# Side-chain swaps in a minibinder against a Sphingomonas MmcQ/YjbR protein

An arginine stands out at this site: it sits among acidic side chains and hydrogen-bonds to the backbone of the binder. It belongs to the target, an MmcQ/YjbR family DNA-binding protein from Sphingomonas, paired here with an 86-residue helical minibinder. All structures and binding effects below are model predictions, and experiments could show something different.

Target sequence: MSFSWDEAVAFALTLPGVVVGAGAKGSTSPQLRGKQLISQGRAPETYVLRATLEEIVVLKETDPVTFWQTPQYEGWPTVLVNAAHADPDRVKLLISRAWWDRATLSQRRAYGDRP

Starting binder: SAEELAREIERTVEEMRRLGAAAATGRMQSKIEGIAEAAAQALASFQRRGLATEPNLRKLLPITRRFLRKLQREAREDARRNPGAR

Predicted complex (target, then binder):
């Protein structure tokens, strides 16, 4: 299974209020309220998600081929994803949660429970 | 068997959910529910990928049980610090 950067961006853009925004030197990413929801990693086939610290511990222990952190991200709510091994349904769920956590109260109410 | 291991993982996740429902504070409940859901998705992801094999689930089960034991300890500490909070 795989879930590419382009597929992750396409999914993120289906979420309410998510738009493509400009990054440094012409890079682009899906943003919610002016902040990146997901971002492309430095290495090919790598991208970055926000998740709670507790979720990251579970992801890293149960699927270390797909999910890891660099030393600079240890203790932060930021996890790397290997697109070549990523389960699309699991990553879509994580993106939806990151969206919900950044969404306005009105957006959350319209969406429902945190996914 | 892989089926028995999967059921044991599911039972462990169910115990986490019950622990969350009985948590003394909403913060602890939210933490437990988040970990329980992440553990449930770990099993479901193996199943979707066709990787829910006996060797893989023999590795996943003790990981899941370790999370439950940690949450039980934390929930007890939370209750001690917040008597009458629910």
């Amino acid at each position: 299974m795989s879930f590419s950067w382009d597929e992750a961006v396409a999914f993120a853009l289906t979420l309410p209020g998510v738009v493509v925004g400009a990054g440094a030197k012409g890079s682009t990413s899906p943003q919610l309220r002016g902040k990146q929801l997901i971002s492309q990693g430095r290495a090919p086939e790598t991208y970055v998600l926000r998740a709670t610290l507790e979720e990251i511990v579970v992801l890293k222990e149960t699927d270390p081929v797909t999910f890891w952190q660099t030393p600079q991200y240890e203790g932060w709510p930021t996890v790397l994803v290997n697109a070549a091994h990523a389960d699309p349904d699991r990553v879509k769920l994580l993106i939806s949660r990151a969206w919900w956590d950044r969404a306005t109260l009105s957006q959350r109410r319209a969406y429902g429970d945190r996914p | 068997s892989a089926e028995e291991l999967a059921r044991e993982i599911e039972r462990t996740v169910e115990e986490m959910r019950r622990l969350g429902a009985a948590a003394a504070t909403g913060r602890m409940q939210s933490k437990i529910e988040g970990i329980a859901e992440a553990a449930a998705q770990a099993l479901a992801s193996f199943q979707r990928r066709g990787l829910a094999t006996e060797p893989n689930l023999r590795k996943l089960l003790p990981i899941t049980r370790r999370f439950l034991r940690k949450l039980q300890r934390e929930a007890r500490e939370d209750a001690r610090r917040n008597p009458g909070a629910r």

That arginine is target R90. The binder's second helix runs past it, reaching target D87, D89, L93 and R97 as well as the target helix that carries E54, V57, V58, E61 and T62. The binder's third helix also leans on that helix. Each design is compared with the template, meaning the best binder so far.

## A38N

Binder A38, on helix 2, rests against target V58 while its backbone hydrogen-bonds to target R90. With asparagine here, the design is predicted to bind far more weakly. No reliable bound arrangement emerges, so there are no new contacts to inspect. A plausible reading is that the helix lies too close to the target to accommodate a larger, polar group.

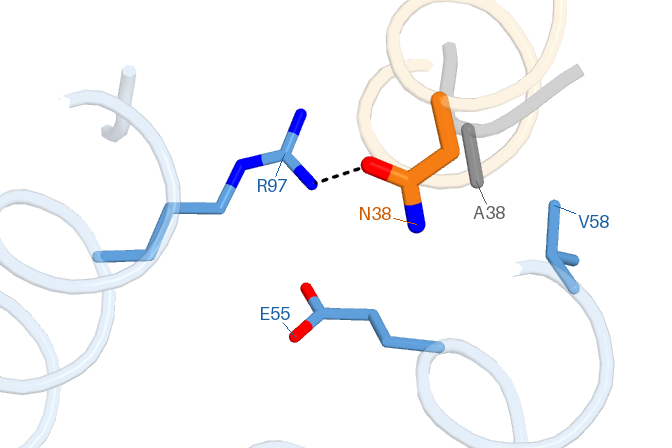
A38N with target E55, V58 and R97, showing the old side chain in gray, the new one in orange and target residues in blue. Only one of the repeated predictions is pictured each time, with dashes for its possible hydrogen bonds; the text follows the consensus of the predictions, so the two can differ.

## Q41D

Binder Q41, a turn further along helix 2, lies against target L93. The swap to aspartate is predicted to be beneficial, and this design becomes the template. D41 forms a salt bridge with target R97, while binder E37 gains one with target R114 and binder R49 settles against target D87. Placing a negative charge within reach of R97 probably explains the gain.

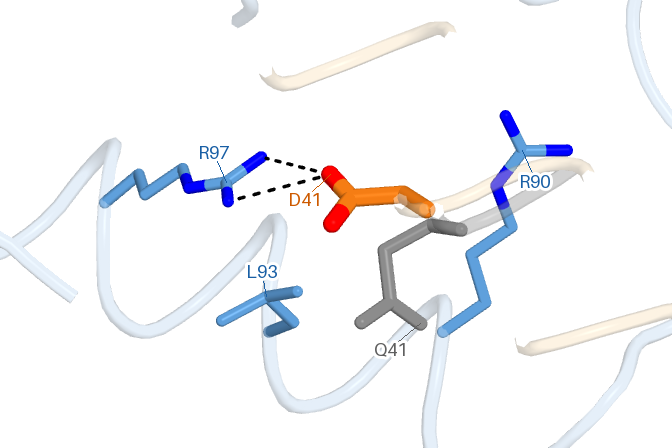
Q41D beside target R90, L93 and R97.

## A42I

The methyl group of binder A42, on helix 2, sits against target T62. Isoleucine at this position underperforms badly in silico. The binder can no longer be placed with confidence, which suggests that a bulky, branched side chain does not fit the space, even though it is nonpolar like alanine.

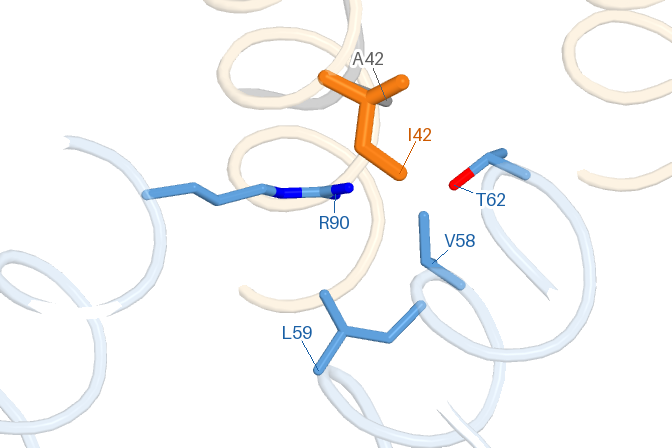
A42I overlaid on the template's pose, with target V58, L59, T62 and R90.

## F46Y

Binder F46, on helix 2, only grazes target T62. The tyrosine design outperforms the template in silico, so F46Y is carried forward with Q41D. The added hydroxyl hydrogen-bonds to the backbone of T62, although binder I63 loses touch with target E61. The ring seems already well placed to deliver a polar group to the target's main chain.

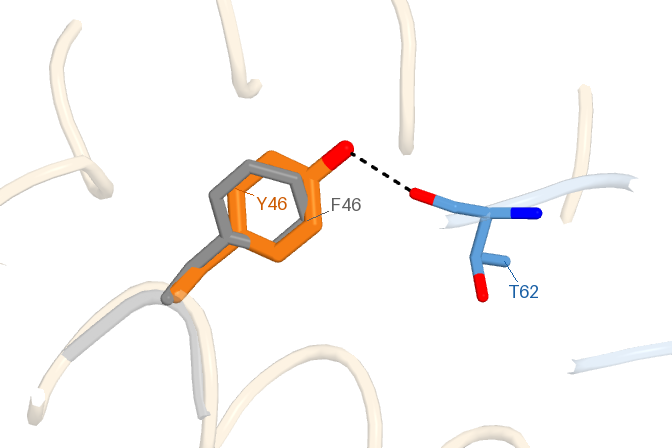
F46Y next to target T62.

## R48M

Late in helix 2, binder R48 makes salt bridges with target D87 and D89 and also lies against D89. Replacing it with methionine is predicted to be strongly deleterious. M48 hardly reaches D89, the bond from binder A38 to target R90 disappears, and binder E37 ends up near the like-charged target E55. Methionine keeps much of arginine's length, so the missing positive charge is the likely problem.

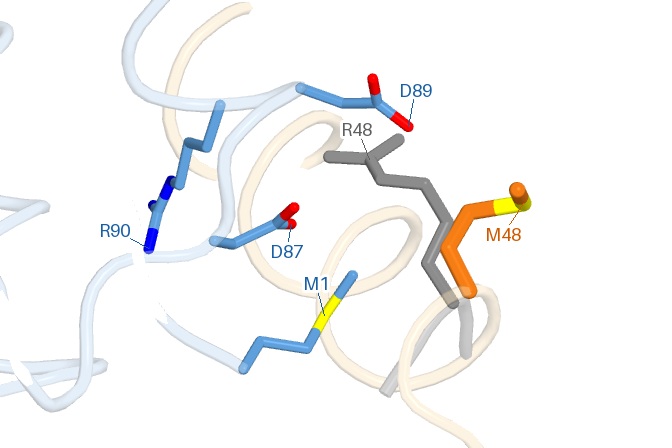
R48M among target M1, D87, D89 and R90.

## S45N

Binder S45, on helix 2, hydrogen-bonds to target D87. Asparagine gives a design predicted to bind much more weakly. N45 leans on target R90 instead of bonding to D87, and R90 loses its hold on the binder's A38 backbone. Binder I63 regains target E61, without rescuing the design. Serine's short reach probably suits a gap where a longer polar group disturbs its neighbours.

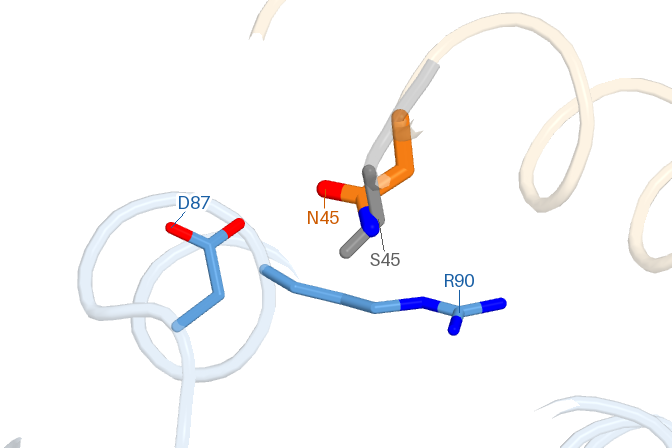
S45N with target D87 and R90.

## A42D

This swap puts aspartate in place of binder A42, the helix 2 alanine facing target T62. It is predicted to be highly deleterious, and no dependable complex is obtained. Extra bulk may again be responsible, with the added cost of stripping water from a carboxylate in a tight space.

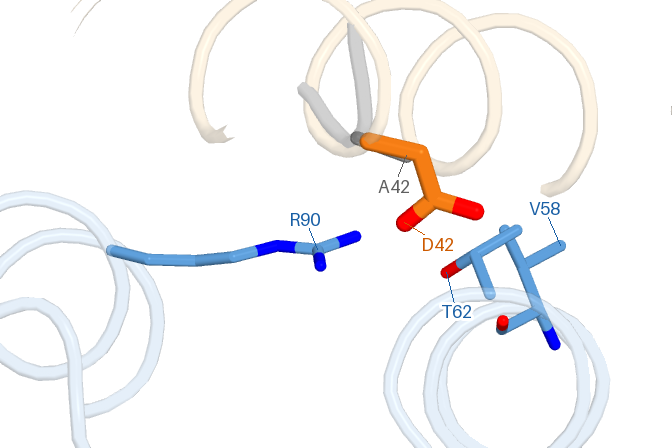
A42D superimposed on the template's pose, with target V58, T62 and R90.

## F67K

On helix 3, binder F67 covers target V57, V58 and E61. The lysine design underperforms in silico by a wide margin. K67 still touches V58 and adds a salt bridge with E61, but binder I35 comes away from V58 and the A38 backbone bond to target R90 is lost. A surface ion pair apparently cannot replace a broad ring lying over nonpolar side chains.

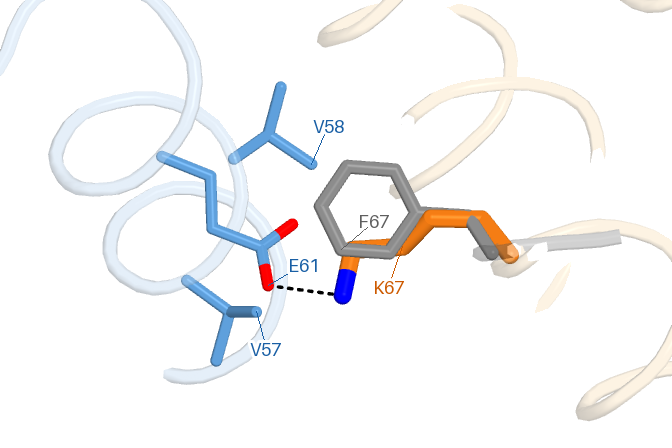
F67K against target V57, V58 and E61.

## R49P

Binder R49, late in helix 2, contacts target M1 and D87 and forms a salt bridge with target D63. With proline, predicted binding is far weaker. P49 keeps no consistent contact with the target, binder A38 loses its bond to target R90, and binder E37 approaches target E55. Besides removing the charge, proline lacks a backbone NH and may distort this end of the helix.

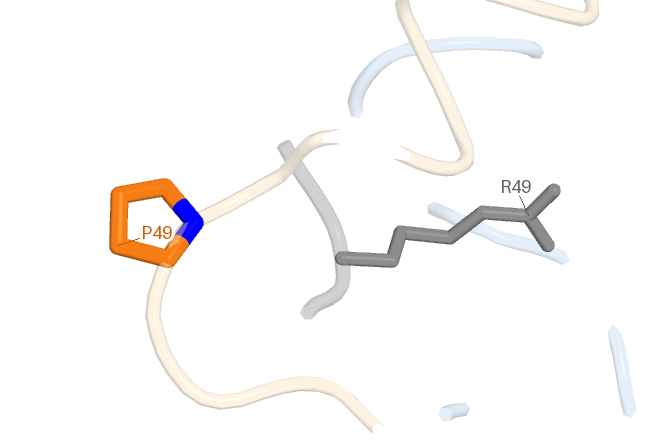
R49P with the old binder overlaid on the new pose, where no target residue is near enough to draw.

## R48H

Here histidine replaces binder R48, the salt-bridge partner of target D87 and D89. The design is predicted to bind more weakly than the template. H48 merely brushes D89, while binder I63 regains contact with target E61. Histidine is shorter than arginine and mostly uncharged at neutral pH, so it probably cannot serve this acidic patch.

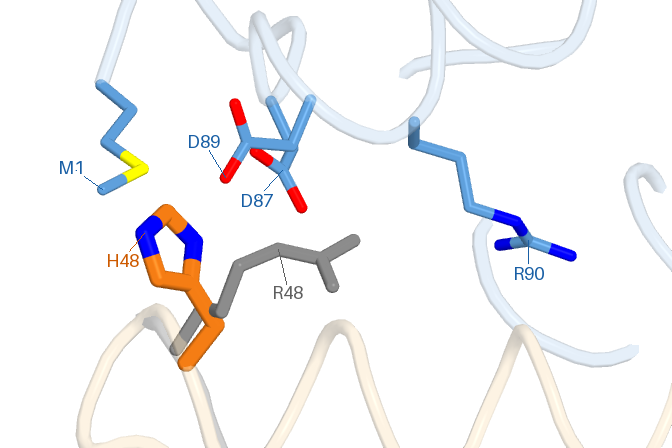
R48H near target M1, D87, D89 and R90.

## A42Q

Glutamine takes the place of binder A42 and its close contact with target T62. In silico, the design underperforms severely. Q42 touches T62 and R90 and even hydrogen-bonds to R90, yet binder Y46 loses its bond to the T62 backbone and binder R49 its salt bridge with target D63. The longer side chain seems to make its own contacts at the expense of those further along the helix.

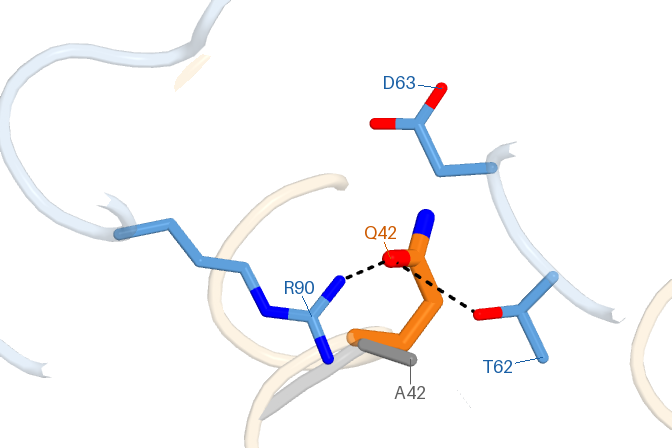
A42Q with target T62, D63 and R90.

## I35N

Binder I35, on helix 2, nestles against target E54 and V58. The swap to asparagine is predicted to be very deleterious. N35 makes only glancing contact with E54, binder A38 loses its bond to target R90, and binder R49 leaves target D87. The residues are broadly similar in size, which points to a need for nonpolar surface beside V58.

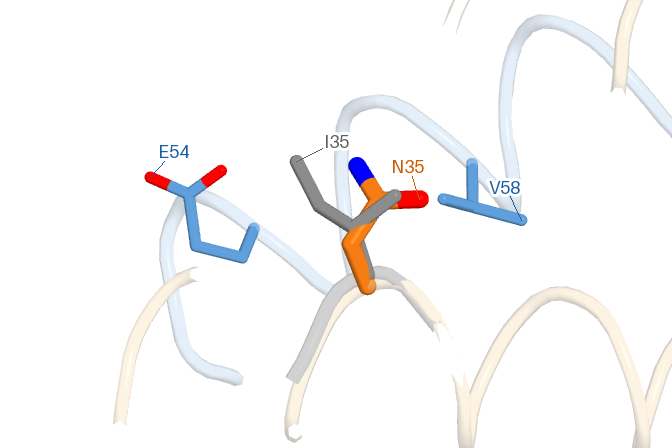
I35N beside target E54 and V58.

## A39F

Binder A39, on helix 2, scarcely reaches target V58. With phenylalanine, the design is predicted to bind more tightly, and A39F joins Q41D and F46Y in the template. The ring lies across target V58 and T62, and binder D41 gains contact with target R90. In exchange, binder E37 loses its salt bridge with target R97 and binder F67 gives up V58. Filling spare room over the target helix likely outweighs those losses.

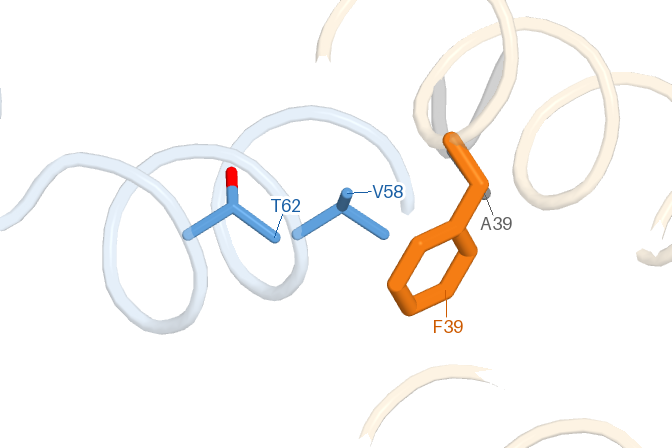
A39F with target V58 and T62.

## F39I

Isoleucine now replaces binder F39, whose ring spans target V58 and T62. This design underperforms in silico, so phenylalanine stays. I39 reaches V58 but not T62. Binder F67 recovers V58, but binder D41 leaves target R90 and binder R49 comes close to that arginine's like charge. Being nonpolar appears insufficient here without the reach of the ring.

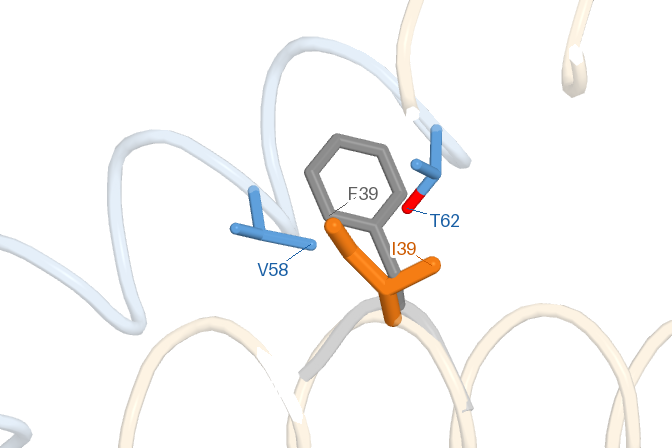
F39I with target V58 and T62.

## K31A

Binder K31, early in helix 2, rests on target E54. Trimming it to alanine is predicted to be roughly neutral, and the template keeps its lysine. A31 still touches E54, although binder A38 loses a contact with target E55. The lysine makes no salt bridge in the model, which may be why its charge and length are dispensable.

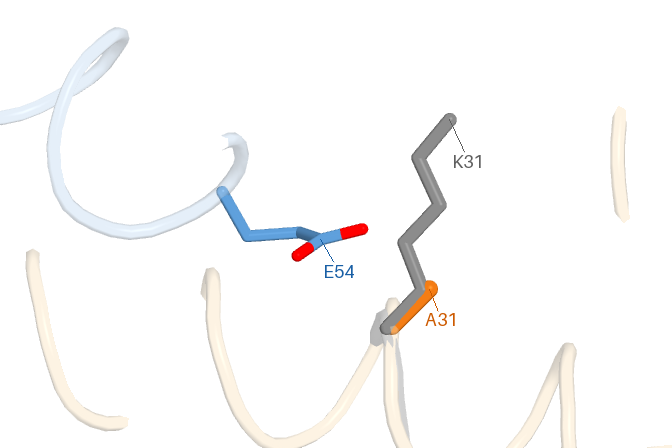
K31A next to target E54.

## S45E

Glutamate replaces binder S45, the hydrogen-bond partner of target D87. The predicted effect is strongly deleterious. Without a trustworthy bound structure the cause can only be inferred, but this swap brings both extra length and a negative charge up against an aspartate.

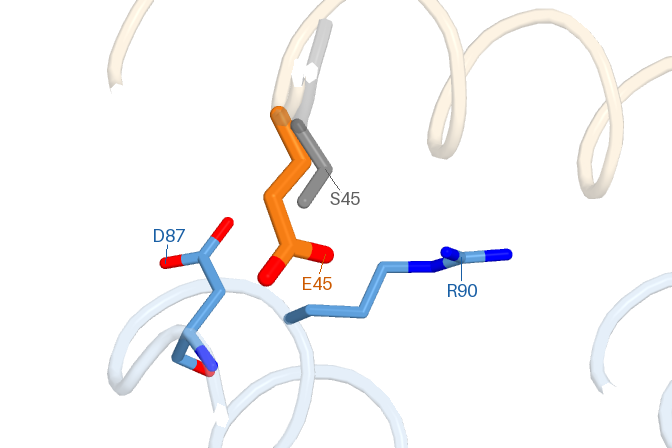
S45E placed on the template's pose, with target D87 and R90.

## A42G

Glycine removes the methyl group with which binder A42 meets target T62. The design is predicted to bind more weakly. G42 has only a faint contact with target R90, and binder D41 no longer rests on that arginine, though binder I63 regains target E61. Glycine probably leaves a small void at T62, and its flexibility may also destabilize the helix.

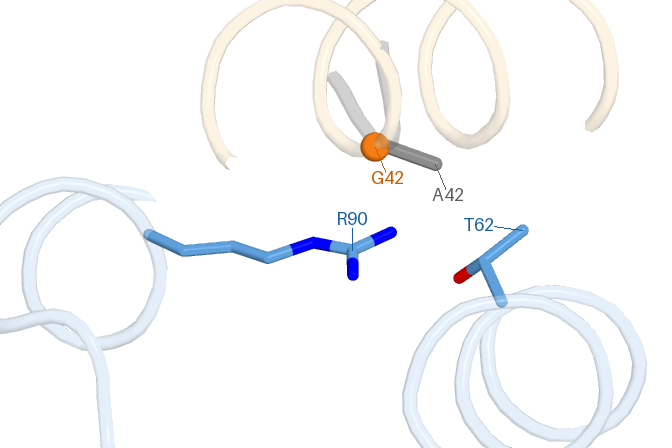
A42G beside target T62 and R90.

## The best design: Q41D+F46Y+A39F

The best design overall carries Q41D+F46Y+A39F, each predicted to be beneficial when added to the template of the time. It far outperforms the starting binder in silico, and its interface is modelled with confidence.

Final binder: SAEELAREIERTVEEMRRLGAAAATGRMQSKIEGIAEAFADALASYQRRGLATEPNLRKLLPITRRFLRKLQREAREDARRNPGAR

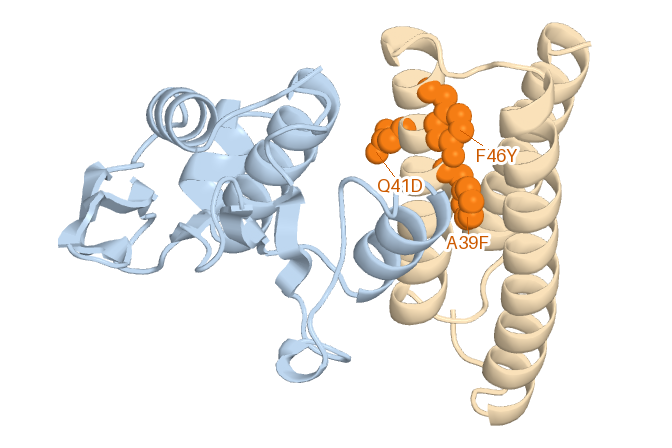
The final complex, with the target in pale blue, the binder in pale orange and the side chains changed by Q41D+F46Y+A39F as orange spheres.

## What this target wants from a binder

The predictions favor nonpolar cover over the target helix bearing V57, V58 and T62. Binder I35, F39 and F67 provide it, and a polar swap at 35, a charged one at 67 or a shorter side chain at 39 does worse. Tyrosine at binder position 46 adds a hydrogen bond to the T62 backbone. Binder L60 and R66 also contact this helix but are untested, while K31 tolerates alanine.

In the middle of helix 2, the models prefer small residues: A38, A42 and S45. Every larger side chain tried at these positions is strongly deleterious in silico, and glycine at 42 falls short too. Many poor designs also lose the bond between the binder's A38 backbone and target R90, so it may be a sign of a well-seated helix.

Charge is favored where it meets a suitable partner: binder D41 with target R97, despite the nearby target E55, binder R48 with target D87 and D89, and binder R49 with target D63. The predictions argue against removing the charge at 48, putting proline at 49, crowding the small positions, or trading an aromatic contact for a new salt bridge at 67.